Mutating a nanobody against bacterial ribosomal protein bS16

Target, the small ribosomal subunit protein bS16: MAVRIRLARIGGKKQPSYRIIVTDSENINLSNHLEQIGFYNPRAEKDNIKIDLAKYDNWIKKGAKPTETVATLIKALRRANPPA

Starting nanobody (VHH): QVQLVESGGGLVQAGDSLRLACAASGIEFRLYNMGWFRQAPGKEREYIARINAIVGDTYYADSVKGRYTISRDNAKNTAYLQMNSLKPEDTANYYCAAQRALTPGFTEPNIDYWGQGTQVTVSS

Predicted structure:
């Protein structure tokens, strides 16, 4: 069983919108995922991203593998919101 | 030190194509939205196009839609602007702009770094 963390596109070309989802990679097309942990709307002028980083880290500890795109997105988010 | 260096400008005739490049140094390029603005003599600087970091979505101002294409090569730390079907109205100084990923909007107040500009002149 390989658990992945990936972006799932739900928006159109003009207004792309993404969910960050945790999936089981066993040949499930689209409708089954284990959990949604956030969203990313790159064109939004406010409230463009929200990711539950605690859930993300917990899935990583359990052995989930993020796609390169998700890993980069998380890196960018942590830089924008550094710990206090 | 961060530098954005534009190249590829020049004098061309109406209908020609040009490709601008913006070479970046001093930043983690893959984490920056990249874009282009232009300024014609006596006018305010005008947004043209941007390509977002991470997913790579592209956006264009109406004045250039269909004629210009923005792209990026993260391995070369370079953004490109392909300009086709050039018109005399496209004559301007073209500026590369860089903005940290996840910044909402792409406007002059939220641009982190600017290039020096490269001149494009389109004769009729």
């Amino acid at each position: 069983m390989a658990v992945r963390i990936r972006l799932a596109r739900i928006g159109g070309k003009k207004q792309p919108s993404y969910r960050i989802i945790v999936t089981d990679s066993e040949n499930i097309n689209l409708s089954n995922h284990l959990e949604q942990i956030g969203f990313y709307n790159p064109r939004a002028e406010k409230d463009n991203i929200k990711i539950d980083l605690a859930k993300y880290d917990n899935w990583i500890k359990k052995g989930a593998k993020p796609t390169e795109t998700v890993a980069t997105l998380i890196k960018a988010l942590r830089r924008a919101n550094p710990p206090a | 030190q961060v530098q954005l260096v534009e190249s590829g400008g020049g004098l061309v005739q109406a209908g020609d194509s040009l490709r601008l490049a913006c070479a970046a140094s001093g930043i983690e390029f893959r984490l920056y939205n990249m874009g282009w603005f232009r300024q014609a003599p006596g006018k305010e600087r005008e947004y043209i196009a941007r390509i977002n970091a991470i997913v790579g979505d592209t956006y264009y101002a109406d004045s250039v839609k269909g004629r210009y294409t923005i792209s990026r090569d993260n391995a070369k730390n370079t953004a490109y602007l392909q300009m086709n079907s050039l018109k005399p109205e496209d004559t301007a100084n073209y500026y590369c702009a860089a903005q940290r990923a996840l910044t909402p909007g792409f406007t002059e107040p939220n641009i982190d770094y600017w290039g020096q500009g490269t001149q494009v002149t389109v004769s009729s």

Residues are numbered sequentially along each chain, with no antibody scheme applied. None of these binders has been made or assayed, so the structures and the effects on binding are all predictions.

The site on the target combines a helical face (T69, T72, L73, K75, A76, L77, R79), strand residues (L7, Y18, Y40, I49) and loop residues (P16 and most of the stretch from P42 to N48). In the starting model, the nanobody's CDR1 lies along the helix, where E28 forms salt bridges with target K75 and R79, L31 rests against those same side chains, and R30 reaches target E68 and T72. In CDR2, I54 touches target L73, V55 meets target Y18 and Y40, D57 hydrogen bonds to target Y18, and R50 and Y59 lie near target R43. CDR3 places L102 among target Y40, I49, A76 and L77, and P104 against the target loop. Each mutant is made from the best design so far and compared with it.

1. V55→I is predicted to be beneficial. In CDR2, the valine sits against target Y18 and Y40, while the isoleucine contacts Y18 and P42. Binder N52 also gains a hydrogen bond to target Y40, I54 reaches target T72, and L102 reaches target L73. Isoleucine keeps valine's branch at the beta carbon and adds a little nonpolar bulk, which may help the surrounding residues settle against the target. This becomes the best design so far.

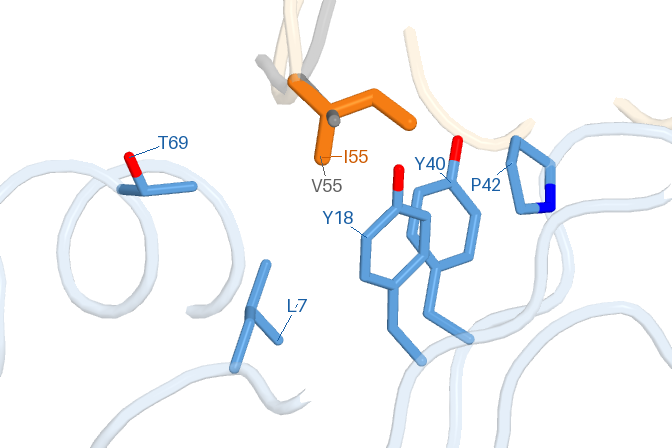
V55→I near target Y18, Y40 and P42, with the old side chain in gray, the new one in orange and target residues in blue. The close-ups each come from a single predicted structure, whose polar contacts are dashed; the description keeps to bonds found in a majority of the models.

2. With E28→R, the binder is far less likely to bind, by the model. The glutamate in CDR1 pairs with target K75 and R79, whereas the arginine mutant has no dependable docked structure. The likely cause is the charge reversal, which sets a positive side chain in front of a positive stretch of helix. E28 stays.

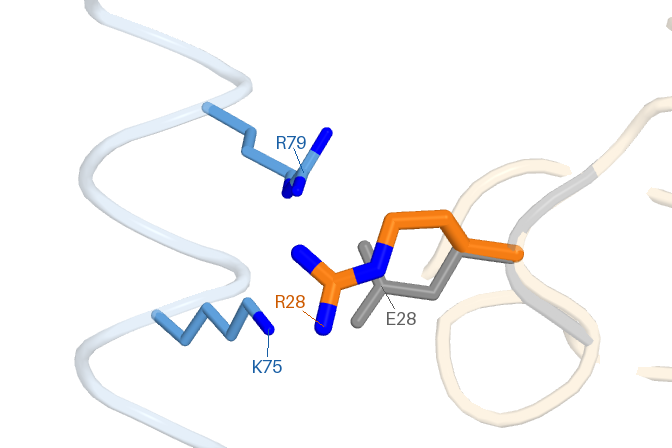
E28→R overlaid on the earlier design's pose, beside target K75 and R79.

3. P104→H is predicted to be neutral. The CDR3 proline lies against target E45, K46 and N48, and the histidine only grazes E45 and K46. Elsewhere, binder I54 picks up target Y40 and R50 moves away from the like charge of target R43, but D57 loses its hydrogen bond to target Y18. These gains and losses may roughly cancel. The proline is kept.

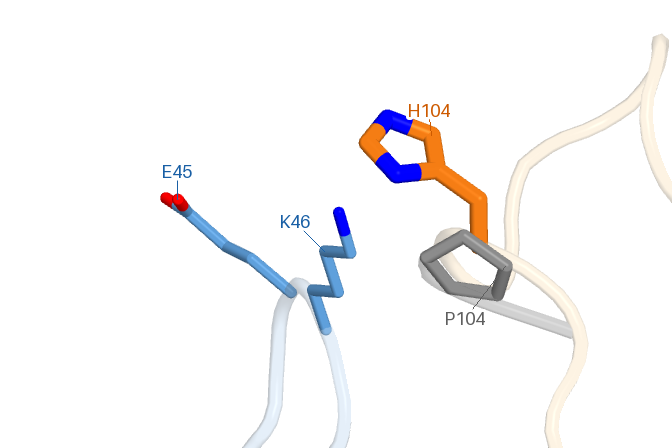
P104→H near target E45 and K46, with the old binder superposed on the new pose.

4. I54→D is expected to reduce affinity sharply. The CDR2 isoleucine rests on T72 and L73 of the target helix, and with aspartate the model cannot place the binder reliably. Burying a carboxylate against a largely nonpolar patch means stripping off its water with little in return, which could account for the result. The change is dropped.

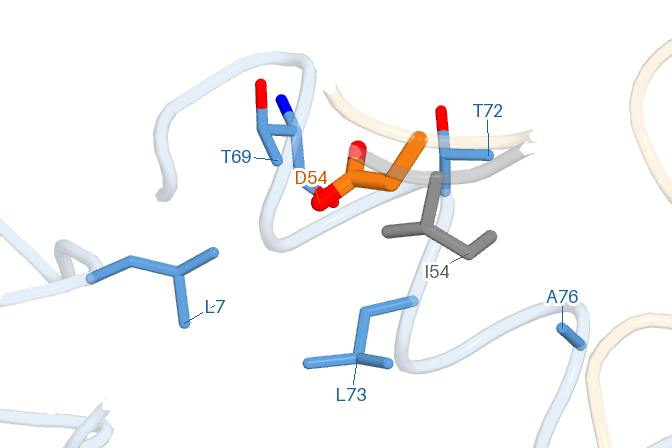
I54→D overlaid on the earlier design's pose, near target T69, T72, L73 and A76.

5. E28→D leaves the modelled interaction about as strong as before. The shorter aspartate keeps the salt bridge to target K75 but no longer reaches R79, and binder L102 loses touch with target L73. Read alongside the arginine mutant, this suggests that the sign of the charge at 28 matters more than the length of the side chain. The design keeps glutamate.

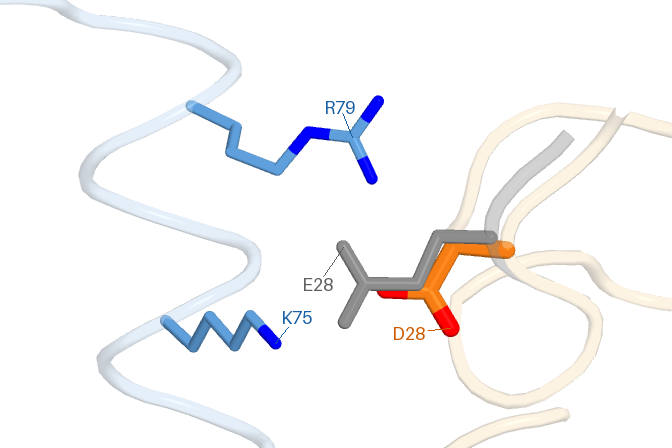
E28→D beside target K75 and R79.

6. For I54→F, the predicted effect is strongly negative. The isoleucine's fit against target T72 and L73 gives way to a complex too uncertain to read contacts from. Phenylalanine is thoroughly nonpolar, so hydrophobicity alone seems insufficient here, and a broad, rigid ring may not fit the space. I54 is retained.

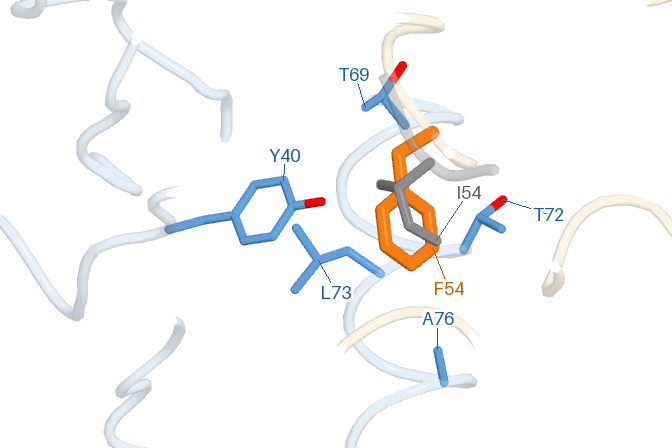
I54→F among target Y40, T69, T72, L73 and A76.

7. G105→S is expected to make little difference to affinity. This CDR3 glycine only brushes target A44 and E45, and the serine only brushes E45, while binder L102 loses its contact with target L73. The position appears to be at the rim of the interface, where a small hydroxyl is tolerated but finds nothing useful to do. Glycine stays.

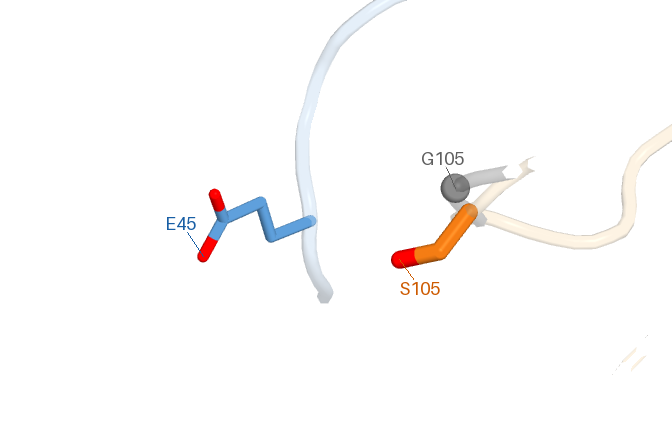
G105→S next to target E45.

8. The predicted effect of R30→L is neutral. The CDR1 arginine has a salt bridge with target E68 and a hydrogen bond to T72, and leucine replaces these with simple packing against T72. CDR2 shifts as well: I55 trades target P42 for L7 and Y40, N52 loses its hydrogen bond to target Y40, and R50 moves away from target R43. The arginine's polar contacts look replaceable, perhaps because exposed pairs compete with water. The change is not carried forward.

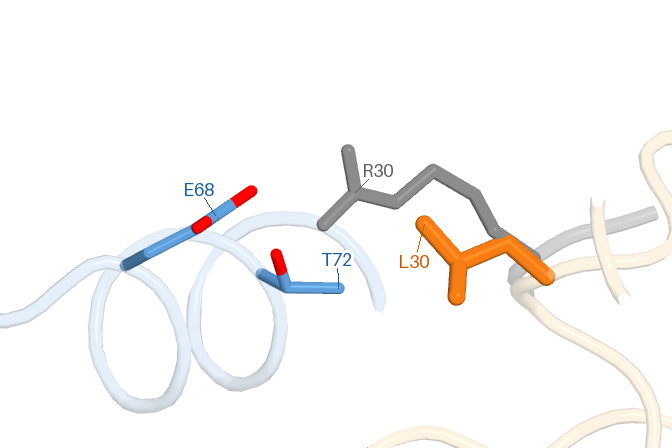
R30→L near target E68 and T72.

9. I54→L makes the modelled interaction much weaker. Isoleucine lies against target T72 and L73, but its isomer yields no trustworthy binding geometry. The two have the same size and similar hydrophobicity, differing in where the chain branches. Together with the aspartate and phenylalanine results, this points to a need for isoleucine's particular shape, either to meet the helix or to hold CDR2 in position. I54 stays.

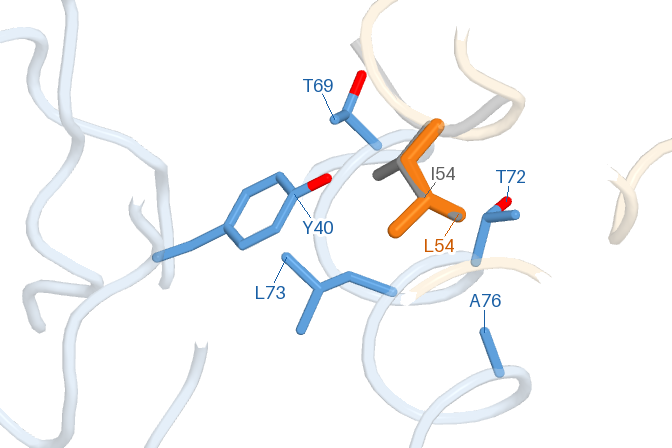
I54→L among target Y40, T69, T72, L73 and A76.

10. L31→F is expected to enhance affinity. The CDR1 leucine contacts target K75 and R79, and the phenylalanine extends that footprint to T72 and A76. Binder I55 exchanges target P42 for Y40, and Y59 gains target P16, while E28 loses its salt bridge to target K75 and R30 its hydrogen bond to target T72. A flat ring can cover a small residue like alanine along with the aliphatic stems of lysine and arginine, and that wider coverage plausibly outweighs the polar losses. The best design so far now carries F31 and I55.

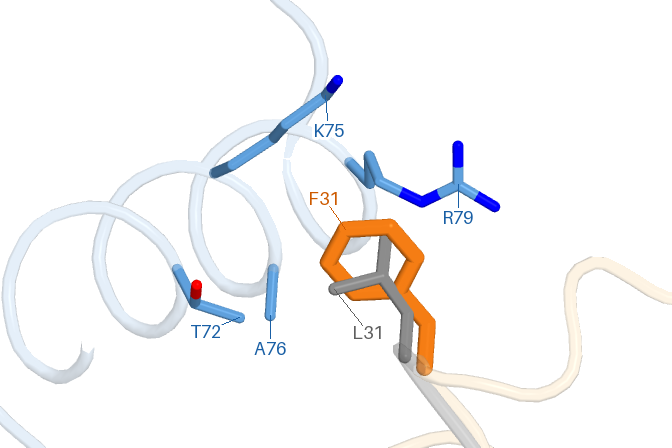
L31→F against target T72, K75, A76 and R79.

11. P104→H, this time with F31 present, is predicted to be deleterious. The histidine keeps the proline's contacts with target E45, K46 and N48, and adds hydrogen bonds to N48 and the backbone of E45. Those contacts do not explain the decline. Losing proline's restraint on CDR3 is one possibility, although the same change was neutral in mutant 3, so any such cost depends on the background. P104 is kept.

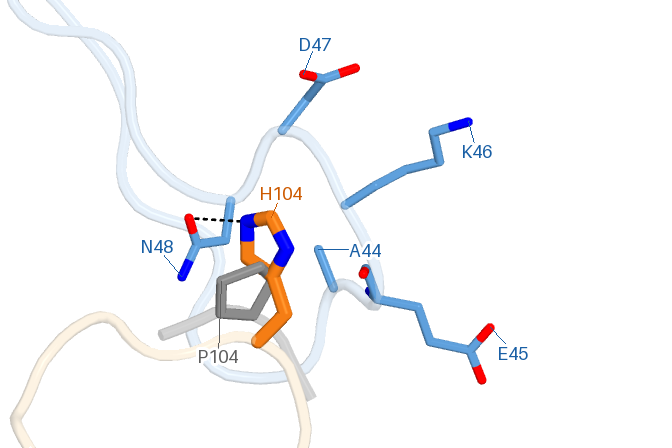
P104→H along the target loop from A44 to N48.

12. With L102→I, the binder is about equally likely to bind, by the model. Both CDR3 side chains sit among target Y40, I49, A76 and L77, and both versions keep a hydrogen bond from the binder backbone to target N48. Isoleucine additionally touches target A80, without a clear benefit. This hydrophobic pocket seems to accept either branching pattern, in contrast to the spot occupied by binder I54. Leucine remains.

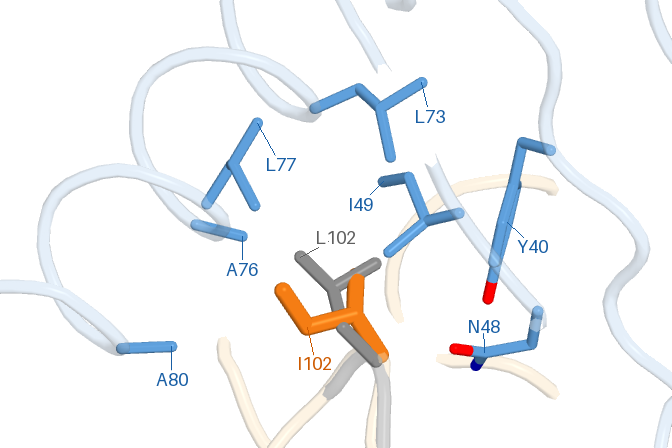
L102→I among target Y40, N48, I49, A76, L77 and A80.

13. The modelled interaction gets weaker with I55→L. Leucine retains the contacts with target Y18 and Y40 and adds L7, and binder D57 and L102 gain target P42 and L73, respectively. However, the hydrogen bonds from binder N52 to target Y40 and from D57 to target Y18 both disappear, as does the contact of Y59 with target P16. Moving the branch away from the beta carbon may nudge CDR2 out of register with the target's tyrosines. The change is discarded.

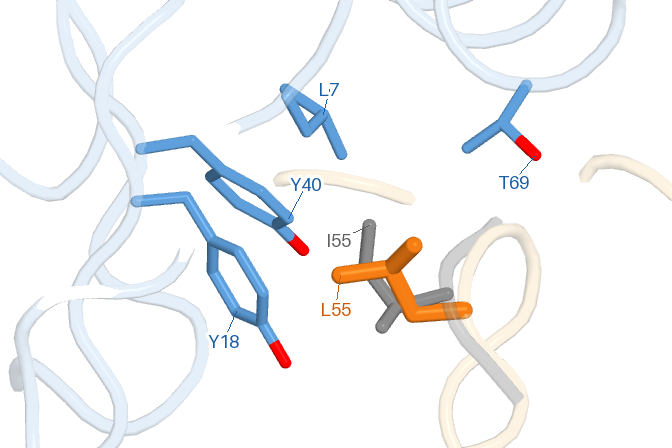
I55→L near target L7, Y18 and Y40.

14. R50→S is predicted to be neutral. The CDR2 arginine sits close to the like charge of target R43, while serine makes no lasting contact with the target, and binder Y59 loses target P16. Removing an apparent repulsion brings no gain, so either the repulsion is mild or the arginine contributes something that offsets it. R50 stays.

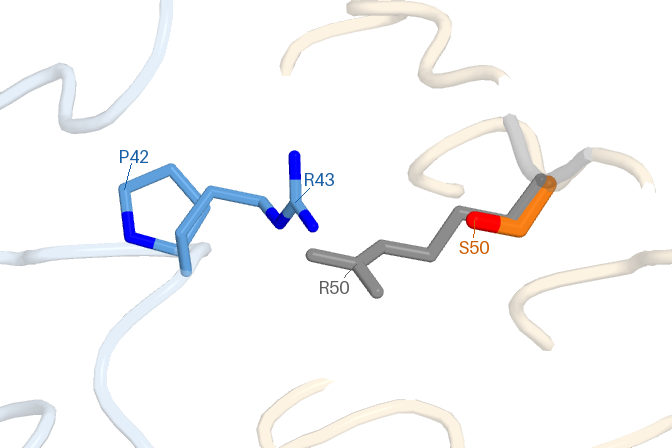
R50→S near target P42 and R43.

15. L102→Y is predicted to be strongly deleterious. Leucine occupies the pocket formed by target Y40, I49, A76 and L77, and with tyrosine no convincing complex emerges. Since isoleucine is tolerated, the likely problem is the bulk of the ring, the burial of its hydroxyl, or both. The design keeps L102.

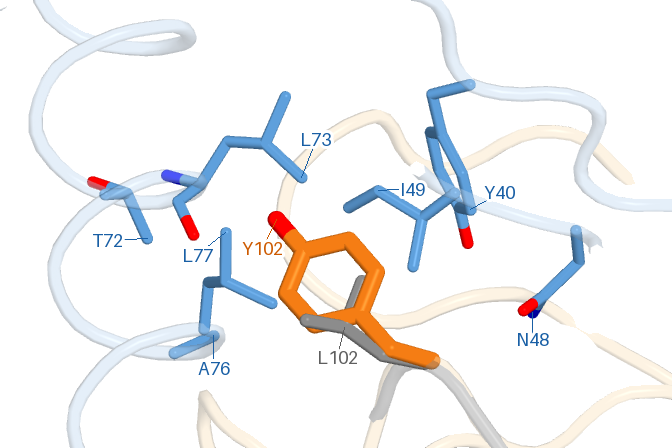
L102→Y overlaid on the earlier design's pose, among target Y40, I49, L73, A76 and L77.

16. Y59→E + P104→E is expected to reduce affinity greatly. The binder docks in a different way. In CDR2, Y59 contacts target P16 and R43, but E59 has no stable partner. In CDR3, E104 leaves the proline's place at target E45, K46 and N48 for T67, E68 and T69, where it makes hydrogen bonds but also approaches the like charge of E68. An acid at 104 might be unwelcome beside target E45 in the original pose, but neither change is tried alone, so the blame cannot be divided. Both are dropped.

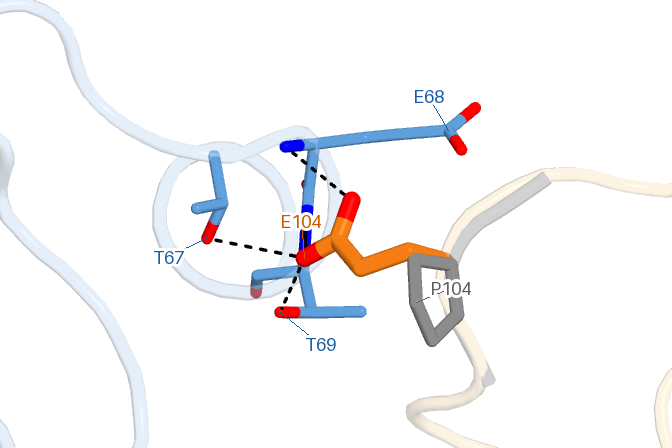
P104→E near target T67, E68 and T69, with the old binder superposed on the new pose.

17. For I54→L, now in the F31 background, the predicted effect is strongly negative. As in mutant 9, replacing the isoleucine that meets target T72 and L73 leaves the binder's placement unresolved. The ring at 31 does not compensate, which supports the idea that position 54 has a narrow shape requirement. I54 is retained.

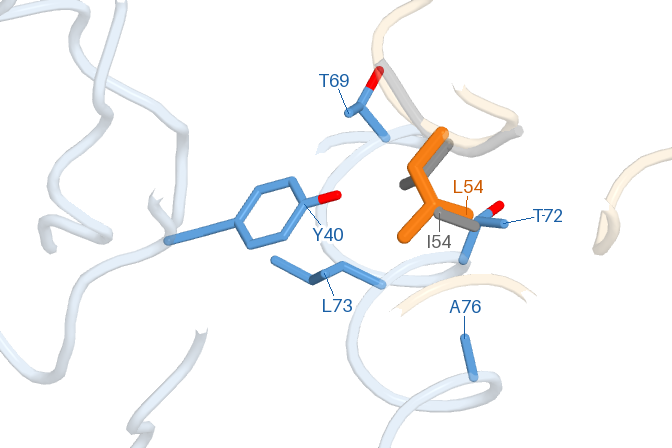
I54→L in the F31 background, near target Y40, T72, L73 and A76.

18. I55→V + Y59→R makes the binder more likely to bind, by the model. The restored valine keeps target Y18 and Y40 and adds P42. Arginine at 59 gives up the tyrosine's contact with target P16 but still lies against target R43, despite their like charges. Binder D57 trades its hydrogen bond to target Y18 for packing against P42 and R43 and a salt bridge with R43. That new pairing may offset the nearby positive charges and account for the gain, but it cannot be credited to either change alone. Both go into the best design so far.

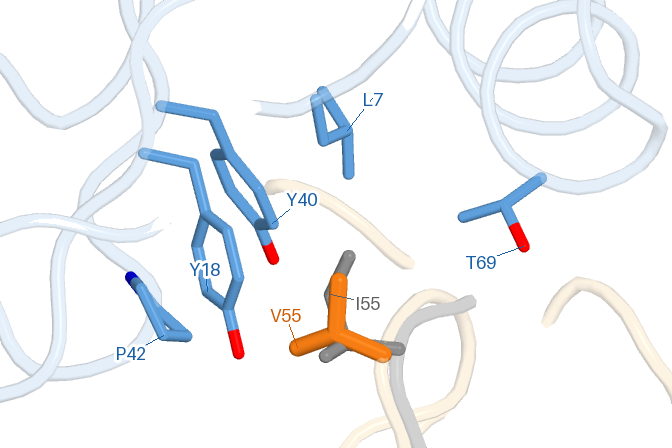
I55→V near target Y18, Y40 and P42.

19. F31→L has no clear effect on predicted affinity. Leucine keeps the contacts with target K75, A76 and R79 and loses T72, while salt bridges return between binder E28 and target K75 and between binder R30 and target E68. The recovered charge pairs may make up for the smaller side chain, so the advantage of phenylalanine in mutant 10 appears to depend on the rest of the interface. F31 stays.

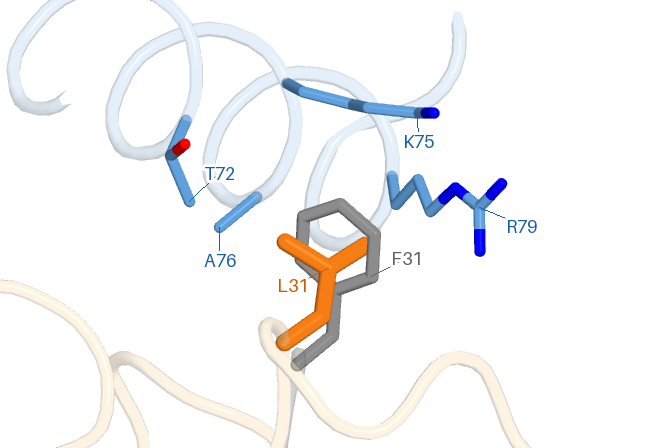
F31→L against target T72, K75, A76 and R79.

The best design overall is mutant 18, which differs from the start by L31→F + Y59→R, position 55 having returned to valine. Its interface is modelled with confidence, and it is predicted to be far more likely to bind than the starting nanobody.

Final sequence: QVQLVESGGGLVQAGDSLRLACAASGIEFRFYNMGWFRQAPGKEREYIARINAIVGDTRYADSVKGRYTISRDNAKNTAYLQMNSLKPEDTANYYCAAQRALTPGFTEPNIDYWGQGTQVTVSS

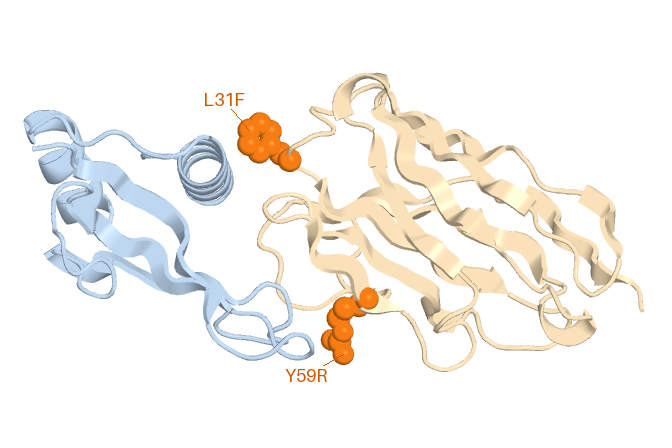
The whole final complex, with the target in pale blue, the binder in pale orange and the side chains that differ from the start as orange spheres.

For this target, the predictions favor a binder built around closely fitting aliphatic side chains. Binder position 54 wants isoleucine against target Y40, T72 and L73, and position 102 wants leucine or isoleucine in the pocket of target Y40, I49, A76 and L77, with its backbone hydrogen bonded to target N48. Position 55 does best with a beta-branched valine or isoleucine at target Y18 and Y40. Along the target helix, the model prefers an acid at 28 facing K75 and R79, and a hydrophobic residue at 31, where phenylalanine matches or beats leucine depending on the background. At the target loop, it favors proline at 104 and, in combination with V55, an arginine at 59 with D57 paired to target R43. Binder positions 30, 50 and 105 tolerate the changes tried. The things to avoid, by these predictions, are a positive charge at 28, aspartate, phenylalanine or even leucine at 54, leucine at 55, tyrosine at 102, and glutamates at 59 and 104 together.